# A minibinder for a Nocardia AbiEi family antitoxin domain

A loop histidine, with an arginine and a proline close by in sequence, marks the binding site on this type IV toxin-antitoxin system AbiEi family antitoxin domain-containing protein from Nocardia. The binder is a 66-residue helical miniprotein. Every structure and effect described here is computed, not measured.

Target sequence: MGGFVHTNRLPGSVDAAASAVKRAHQRGELVRIRRGLYYKGVRTRYGTTRPPAEAVAAEVLGDGAGPTGYSAARVFGLTTQVPATPTMVVAGPVPTSVPGVKVSKRNNSLRAMLAWPEIAALELLRGDWETTVDDGWTALSEALRSAIDEGKLRWDKLTAAAKREHSPALRANLRRLSEDLEASGMLA

Starting binder: SYLEELLRPLLAKMPPGQRDALLRILRSSREYDEFLMRADDVLNNMSGANYEEFVEIIDRYEAAQQ

Initially, binder helix 3 runs past the target's Pro168, His166, Arg126 and Asn107, while helix 4 meets Arg164, His166 and Arg171. Mutations are always in the binder, and each candidate is made from and compared with the current lead.

## Helices 3 and 4 around His166 and Pro168

D40E+V55R is predicted to weaken binding greatly, and no reliable bound arrangement emerges. In the starting design, Asp40 forms a salt bridge with target Arg126, and Val55 rests on His166. Glutamate lengthens the acid's reach and arginine adds a positive charge near target Arg164; either could be responsible.

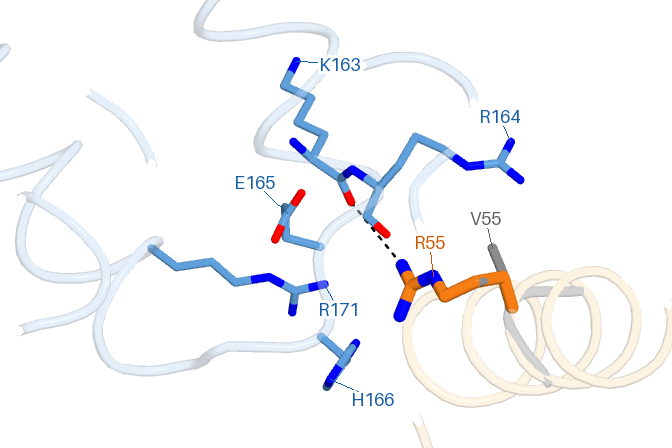
V55R beside target Arg164, Glu165 and His166, with the old side chain gray, the new one orange and target residues blue. Dashes in these pictures mark polar contacts in a single prediction; the description keeps to bonds found in a majority of the models.

With M37E+V55A, the modelled interface improves. Glu37 lies against target Pro168, which methionine only grazed, and Ala55 contacts Arg164 instead of His166. Binder Glu56 and Asp59 gain salt bridges to Arg164, and binder Tyr51 gains a hydrogen bond to His166. The smaller side chain may let helix 4 settle differently, though neither mutation can be credited alone. This candidate becomes the current lead.

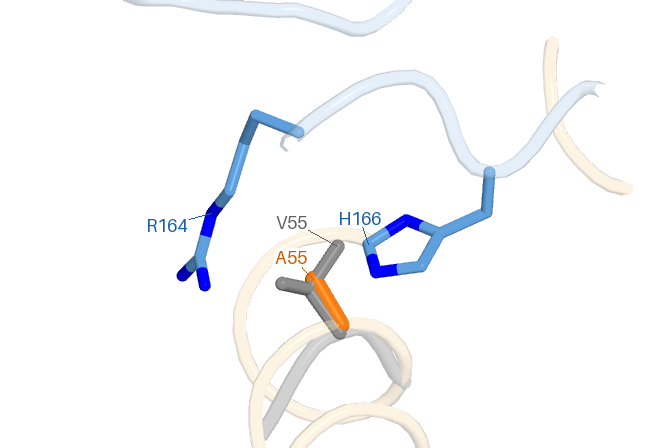
V55A with target Arg164 and His166.

E37L is predicted to weaken binding. Leucine keeps only marginal contact with target Pro168, like the original methionine. Greater hydrophobicity evidently does not ensure packing here, and glutamate may also suit the site's positive charge. Glu37 stays.

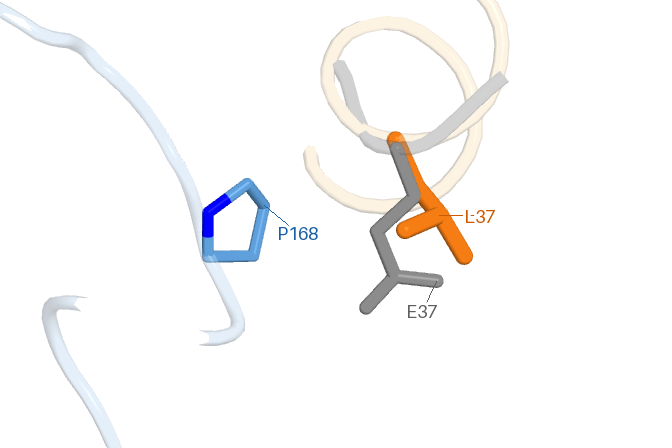
E37L next to target Pro168.

## Helix 4 along Arg164 and Arg171

For E52N+A55Y, the modelled interface deteriorates sharply, leaving the binder's position uncertain. In the current lead, Glu52 hydrogen-bonds to target Ser109 and pairs with Arg164, which Ala55 also touches. Asparagine cannot form that salt bridge, and a tyrosine ring may crowd the neighbouring space.

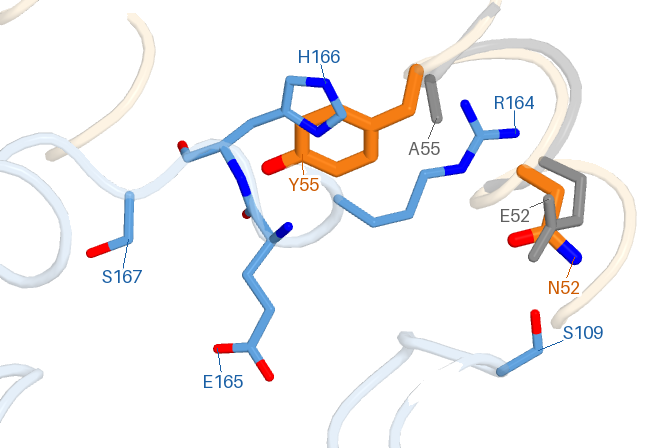
E52N+A55Y overlaid on the earlier design's pose, near target Ser109, Arg164 and His166.

D59V+E62Q is predicted to weaken binding substantially, with no dependable complex. Asp59 normally engages target Arg164 and His166, while Glu62 pairs with Arg171. Removing both negative charges plausibly costs attraction to this basic surface, although their separate shares are unknown.

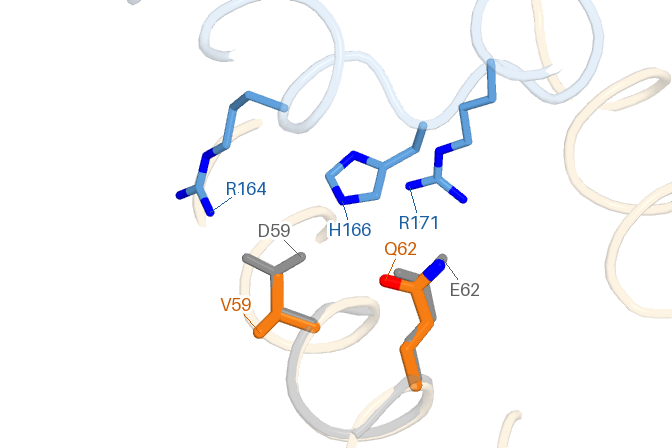
D59V+E62Q placed on the earlier design's pose, with target Arg164, His166 and Arg171.

## Positions 43 and 58 and the helix 4 face

L43I+I58E makes the modelled interface deteriorate severely, and the docking becomes unreliable. The backbone of Leu43 had hydrogen-bonded to target Asn107, and Ile58 had leaned on His166. Branching near the backbone could disturb helix 3, while glutamate puts a charge in place of hydrophobic packing.

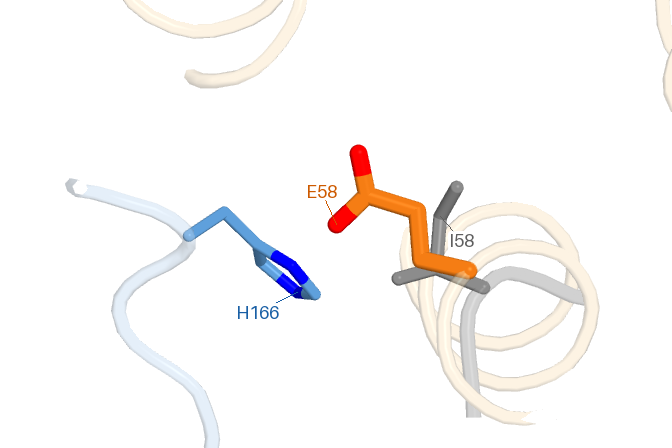
I58E beside target His166.

L43F leaves predicted binding essentially unchanged. Phenylalanine preserves the backbone hydrogen bond to target Asn107, although binder Asn44 loses the bond from its own backbone to that residue. The position appears to accommodate a ring without profiting from it, and Leu43 is retained.

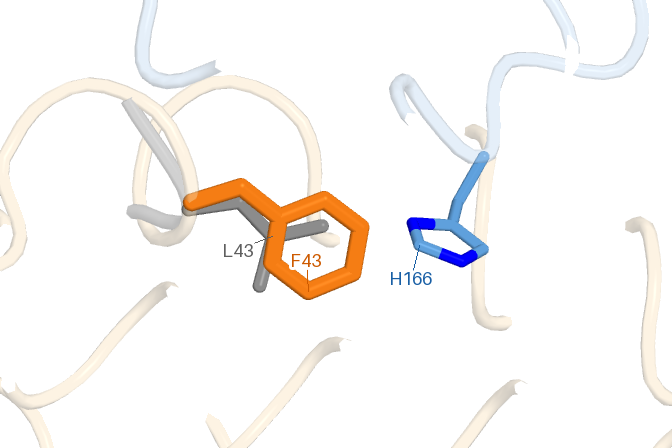
L43F near target His166.

A55K+E62K is predicted to weaken binding markedly and yields no convincing placement. One lysine replaces the alanine against target Arg164, and the other replaces the acid paired with Arg171. Repulsion from these arginines is a likely explanation.

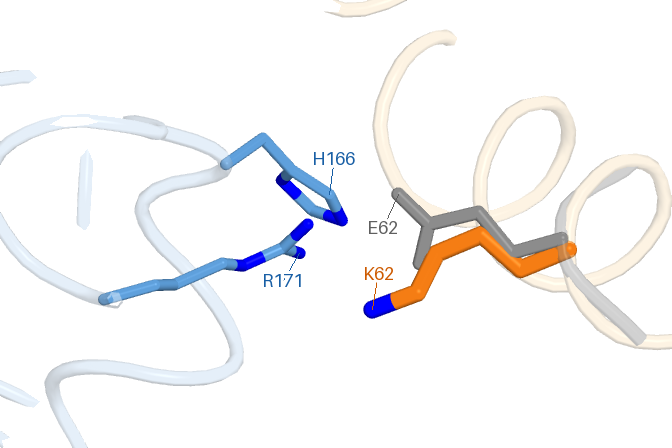
E62K superimposed on the earlier design's pose, with target His166 and Arg171.

## Helix 3 from Pro168 to Asn107, with Tyr51

With L36G, the modelled interface deteriorates drastically, and the binder has no well-defined position. Leu36 covers target His166 and Pro168 in the current lead. Glycine offers no side chain for this packing and also favors helices less, so both contact and local structure may suffer.

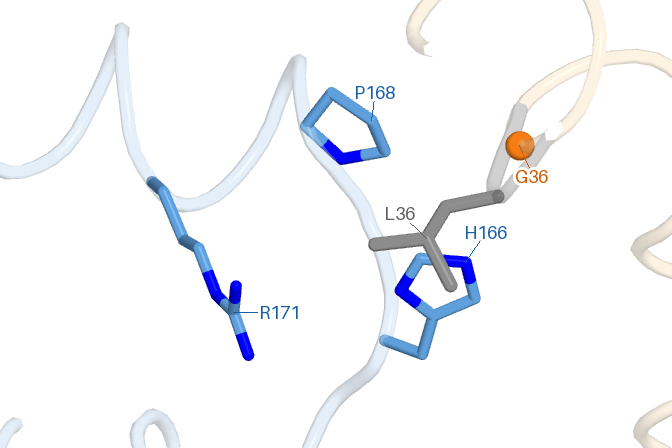
L36G facing target His166, Pro168 and Arg171.

N44D+Y51S is predicted to weaken binding heavily, giving no trustworthy arrangement. Asn44 had touched target Arg106 and hydrogen-bonded with Asn107. Tyr51 had rested on Asn107 while bonding to His166 and the backbone of Arg164 and Glu165. Aspartate lacks asparagine's side-chain hydrogen donor, and serine is probably too short to connect the two loops. Either loss could matter.

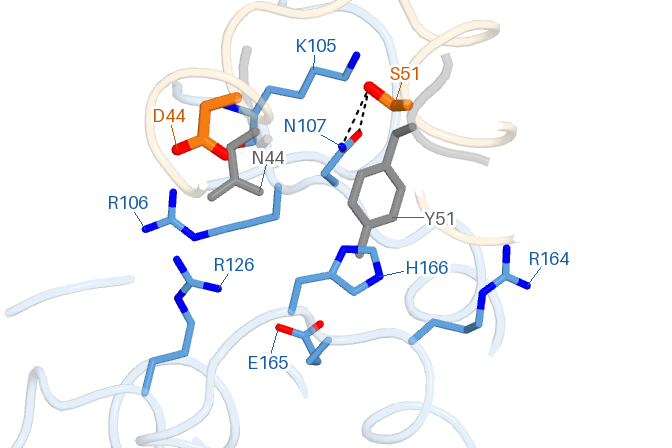
N44D+Y51S among target Arg106, Asn107, Arg164, Glu165 and His166.

D40W causes the modelled interface to deteriorate badly, with no credible binding geometry. Tryptophan cannot reproduce the salt bridge from Asp40 to target Arg126 and needs far more room. Together with the earlier candidate carrying glutamate here, this suggests a preference for a short acid, though that one had a second mutation.

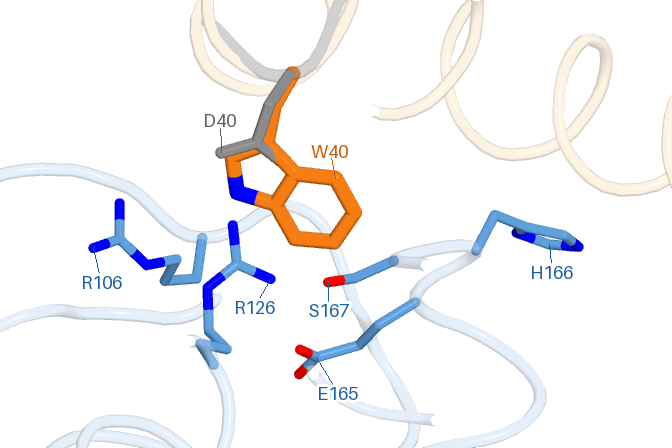
D40W laid over the earlier design's pose, near target Arg106, Arg126 and His166.

D33A+N44S is predicted to weaken binding considerably. Ala33 only brushes target Pro168, where aspartate had packed. Ser44 hydrogen-bonds to Arg106 but gives up both of asparagine's bonds with Asn107, and binder Glu56 loses its salt bridge to Arg164. The new bond apparently cannot offset losses spread across the site.

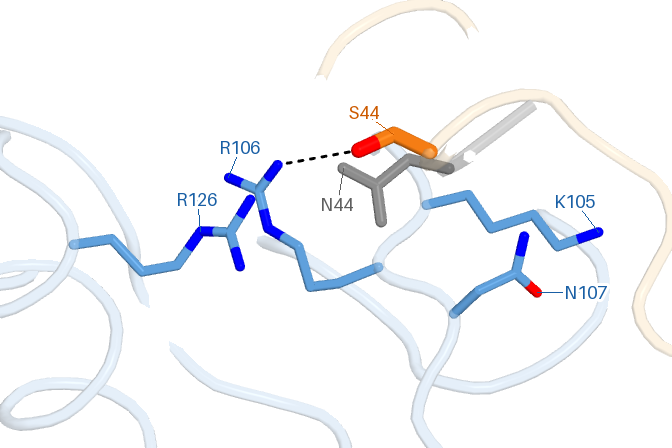
N44S with target Lys105, Arg106 and Asn107.

Under L36Y+E37K, the modelled interface deteriorates. Tyr36 keeps leucine's contacts with target His166 and Pro168, adds Ser167 and bonds to the Glu165 backbone, while Lys37 loses hold of Pro168. Binder Tyr32 now reaches His166 and Pro168, and binder Asn44 touches Lys105. However, binder Tyr51 loses its bonds to His166 and the Arg164 backbone, and Glu56 parts from Arg164. The gains on helix 3 seem to come at the expense of helix 4, and the charge reversal may add to the cost.

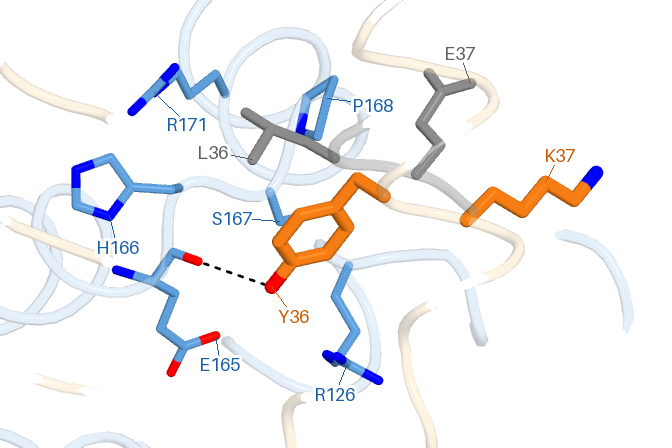
L36Y+E37K near target Glu165, His166, Ser167 and Pro168.

## The Arg164 region and the loop between helices 3 and 4

E56D is predicted to strengthen binding. Both acids form a salt bridge with target Arg164, so the contacts alone do not explain the gain. Aspartate, being shorter, may hold the pair in a better geometry. The current lead now carries Asp56.

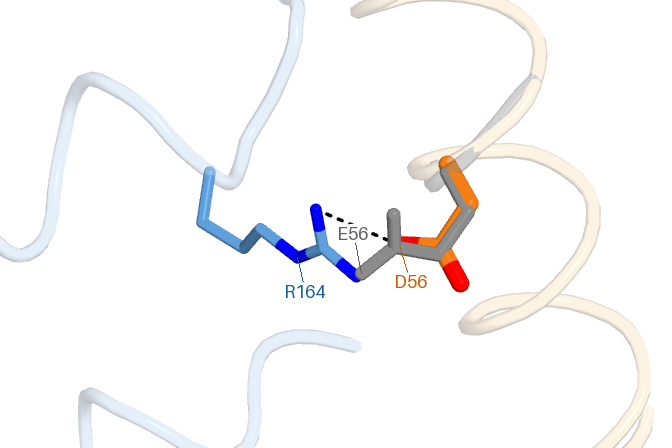
E56D beside target Arg164.

M46Q is predicted to weaken binding profoundly, and the complex is no longer well defined. Met46, in the binder's loop, bonds through its backbone to target Lys105 and Asn107. Glutamine could in principle do the same, so the methionine side chain may help shape the loop that presents that backbone.

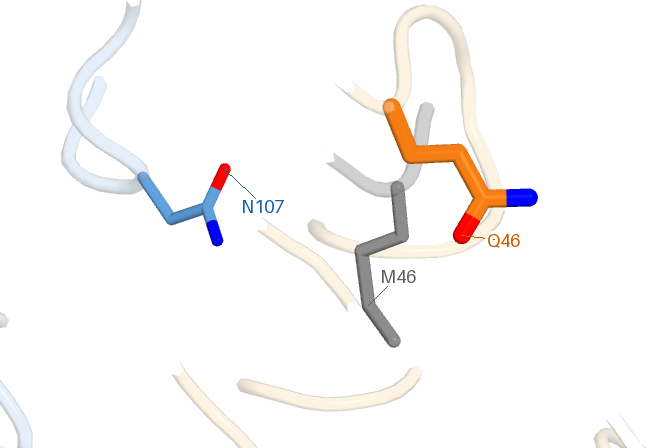
M46Q near target Asn107.

With Y32V+A55I, the modelled interface improves. Neither tyrosine nor valine at position 32 makes lasting target contact, whereas Ile55 extends alanine's contact with target Arg164 to Glu165 and His166. The binder also gathers around His166: Asp40 hydrogen-bonds to it, Leu43 packs against it and Tyr51 bonds to its backbone. In exchange, Tyr51 releases the backbone of Arg164 and Glu165, and Met46 releases Lys105. Fuller packing by isoleucine is a plausible cause, but an indirect effect of Val32 remains possible. Both mutations are kept.

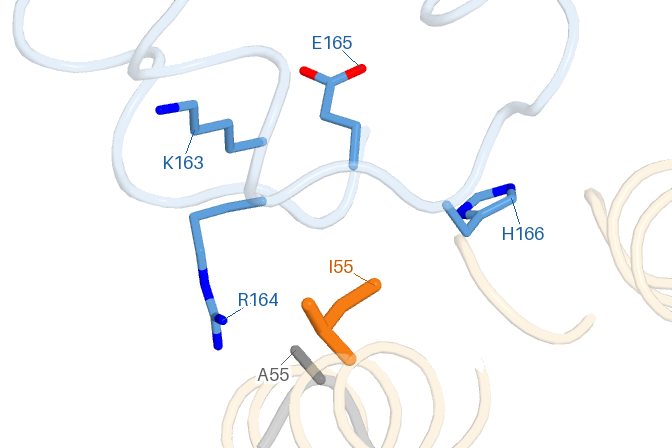
A55I with target Arg164, Glu165 and His166.

## What the target wants from a binder

The best design combines Y32V+M37E+V55I+E56D. It has a confidently modelled interface and is predicted to bind far more strongly than the starting design.

Final binder: SYLEELLRPLLAKMPPGQRDALLRILRSSREVDEFLERADDVLNNMSGANYEEFIDIIDRYEAAQQ

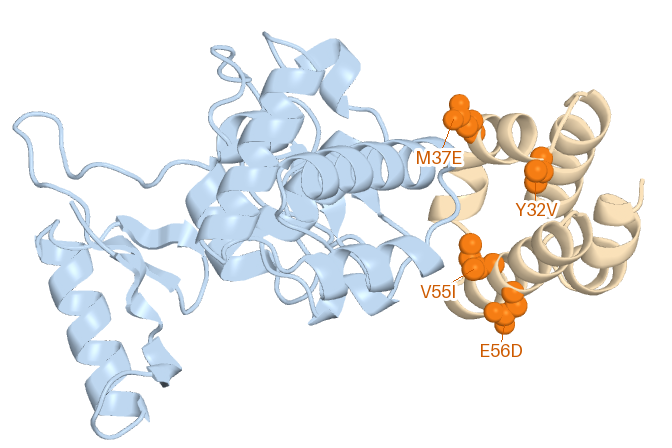
The whole final complex, with the target pale blue, the binder pale orange and side chains that differ from the start as orange spheres.

The predictions favor acids facing the target's arginines. Binder Glu52, Asp56 and Asp59 surround Arg164, with aspartate preferred to glutamate at 56, and Asp40 links Arg126 with His166.

They also favor close packing along the histidine's stretch of chain. Binder Leu43, Tyr51 and Ile55 enclose target His166, while Asp33, Leu36 and Glu37 cover Pro168. Position 55 fares best in designs with a small or medium aliphatic side chain, and position 43 tolerates phenylalanine. At target Asn107, the models favor keeping binder Asn44 and Met46 for their hydrogen bonds involving the backbone.

The clearest substitutions to avoid are glycine at 36, leucine at 37, tryptophan at 40 and glutamine at 46. Adding positive charge, removing helix 4 acids, placing tyrosine at 55 and shortening Tyr51 also look unfavorable, although that evidence comes only from paired mutations.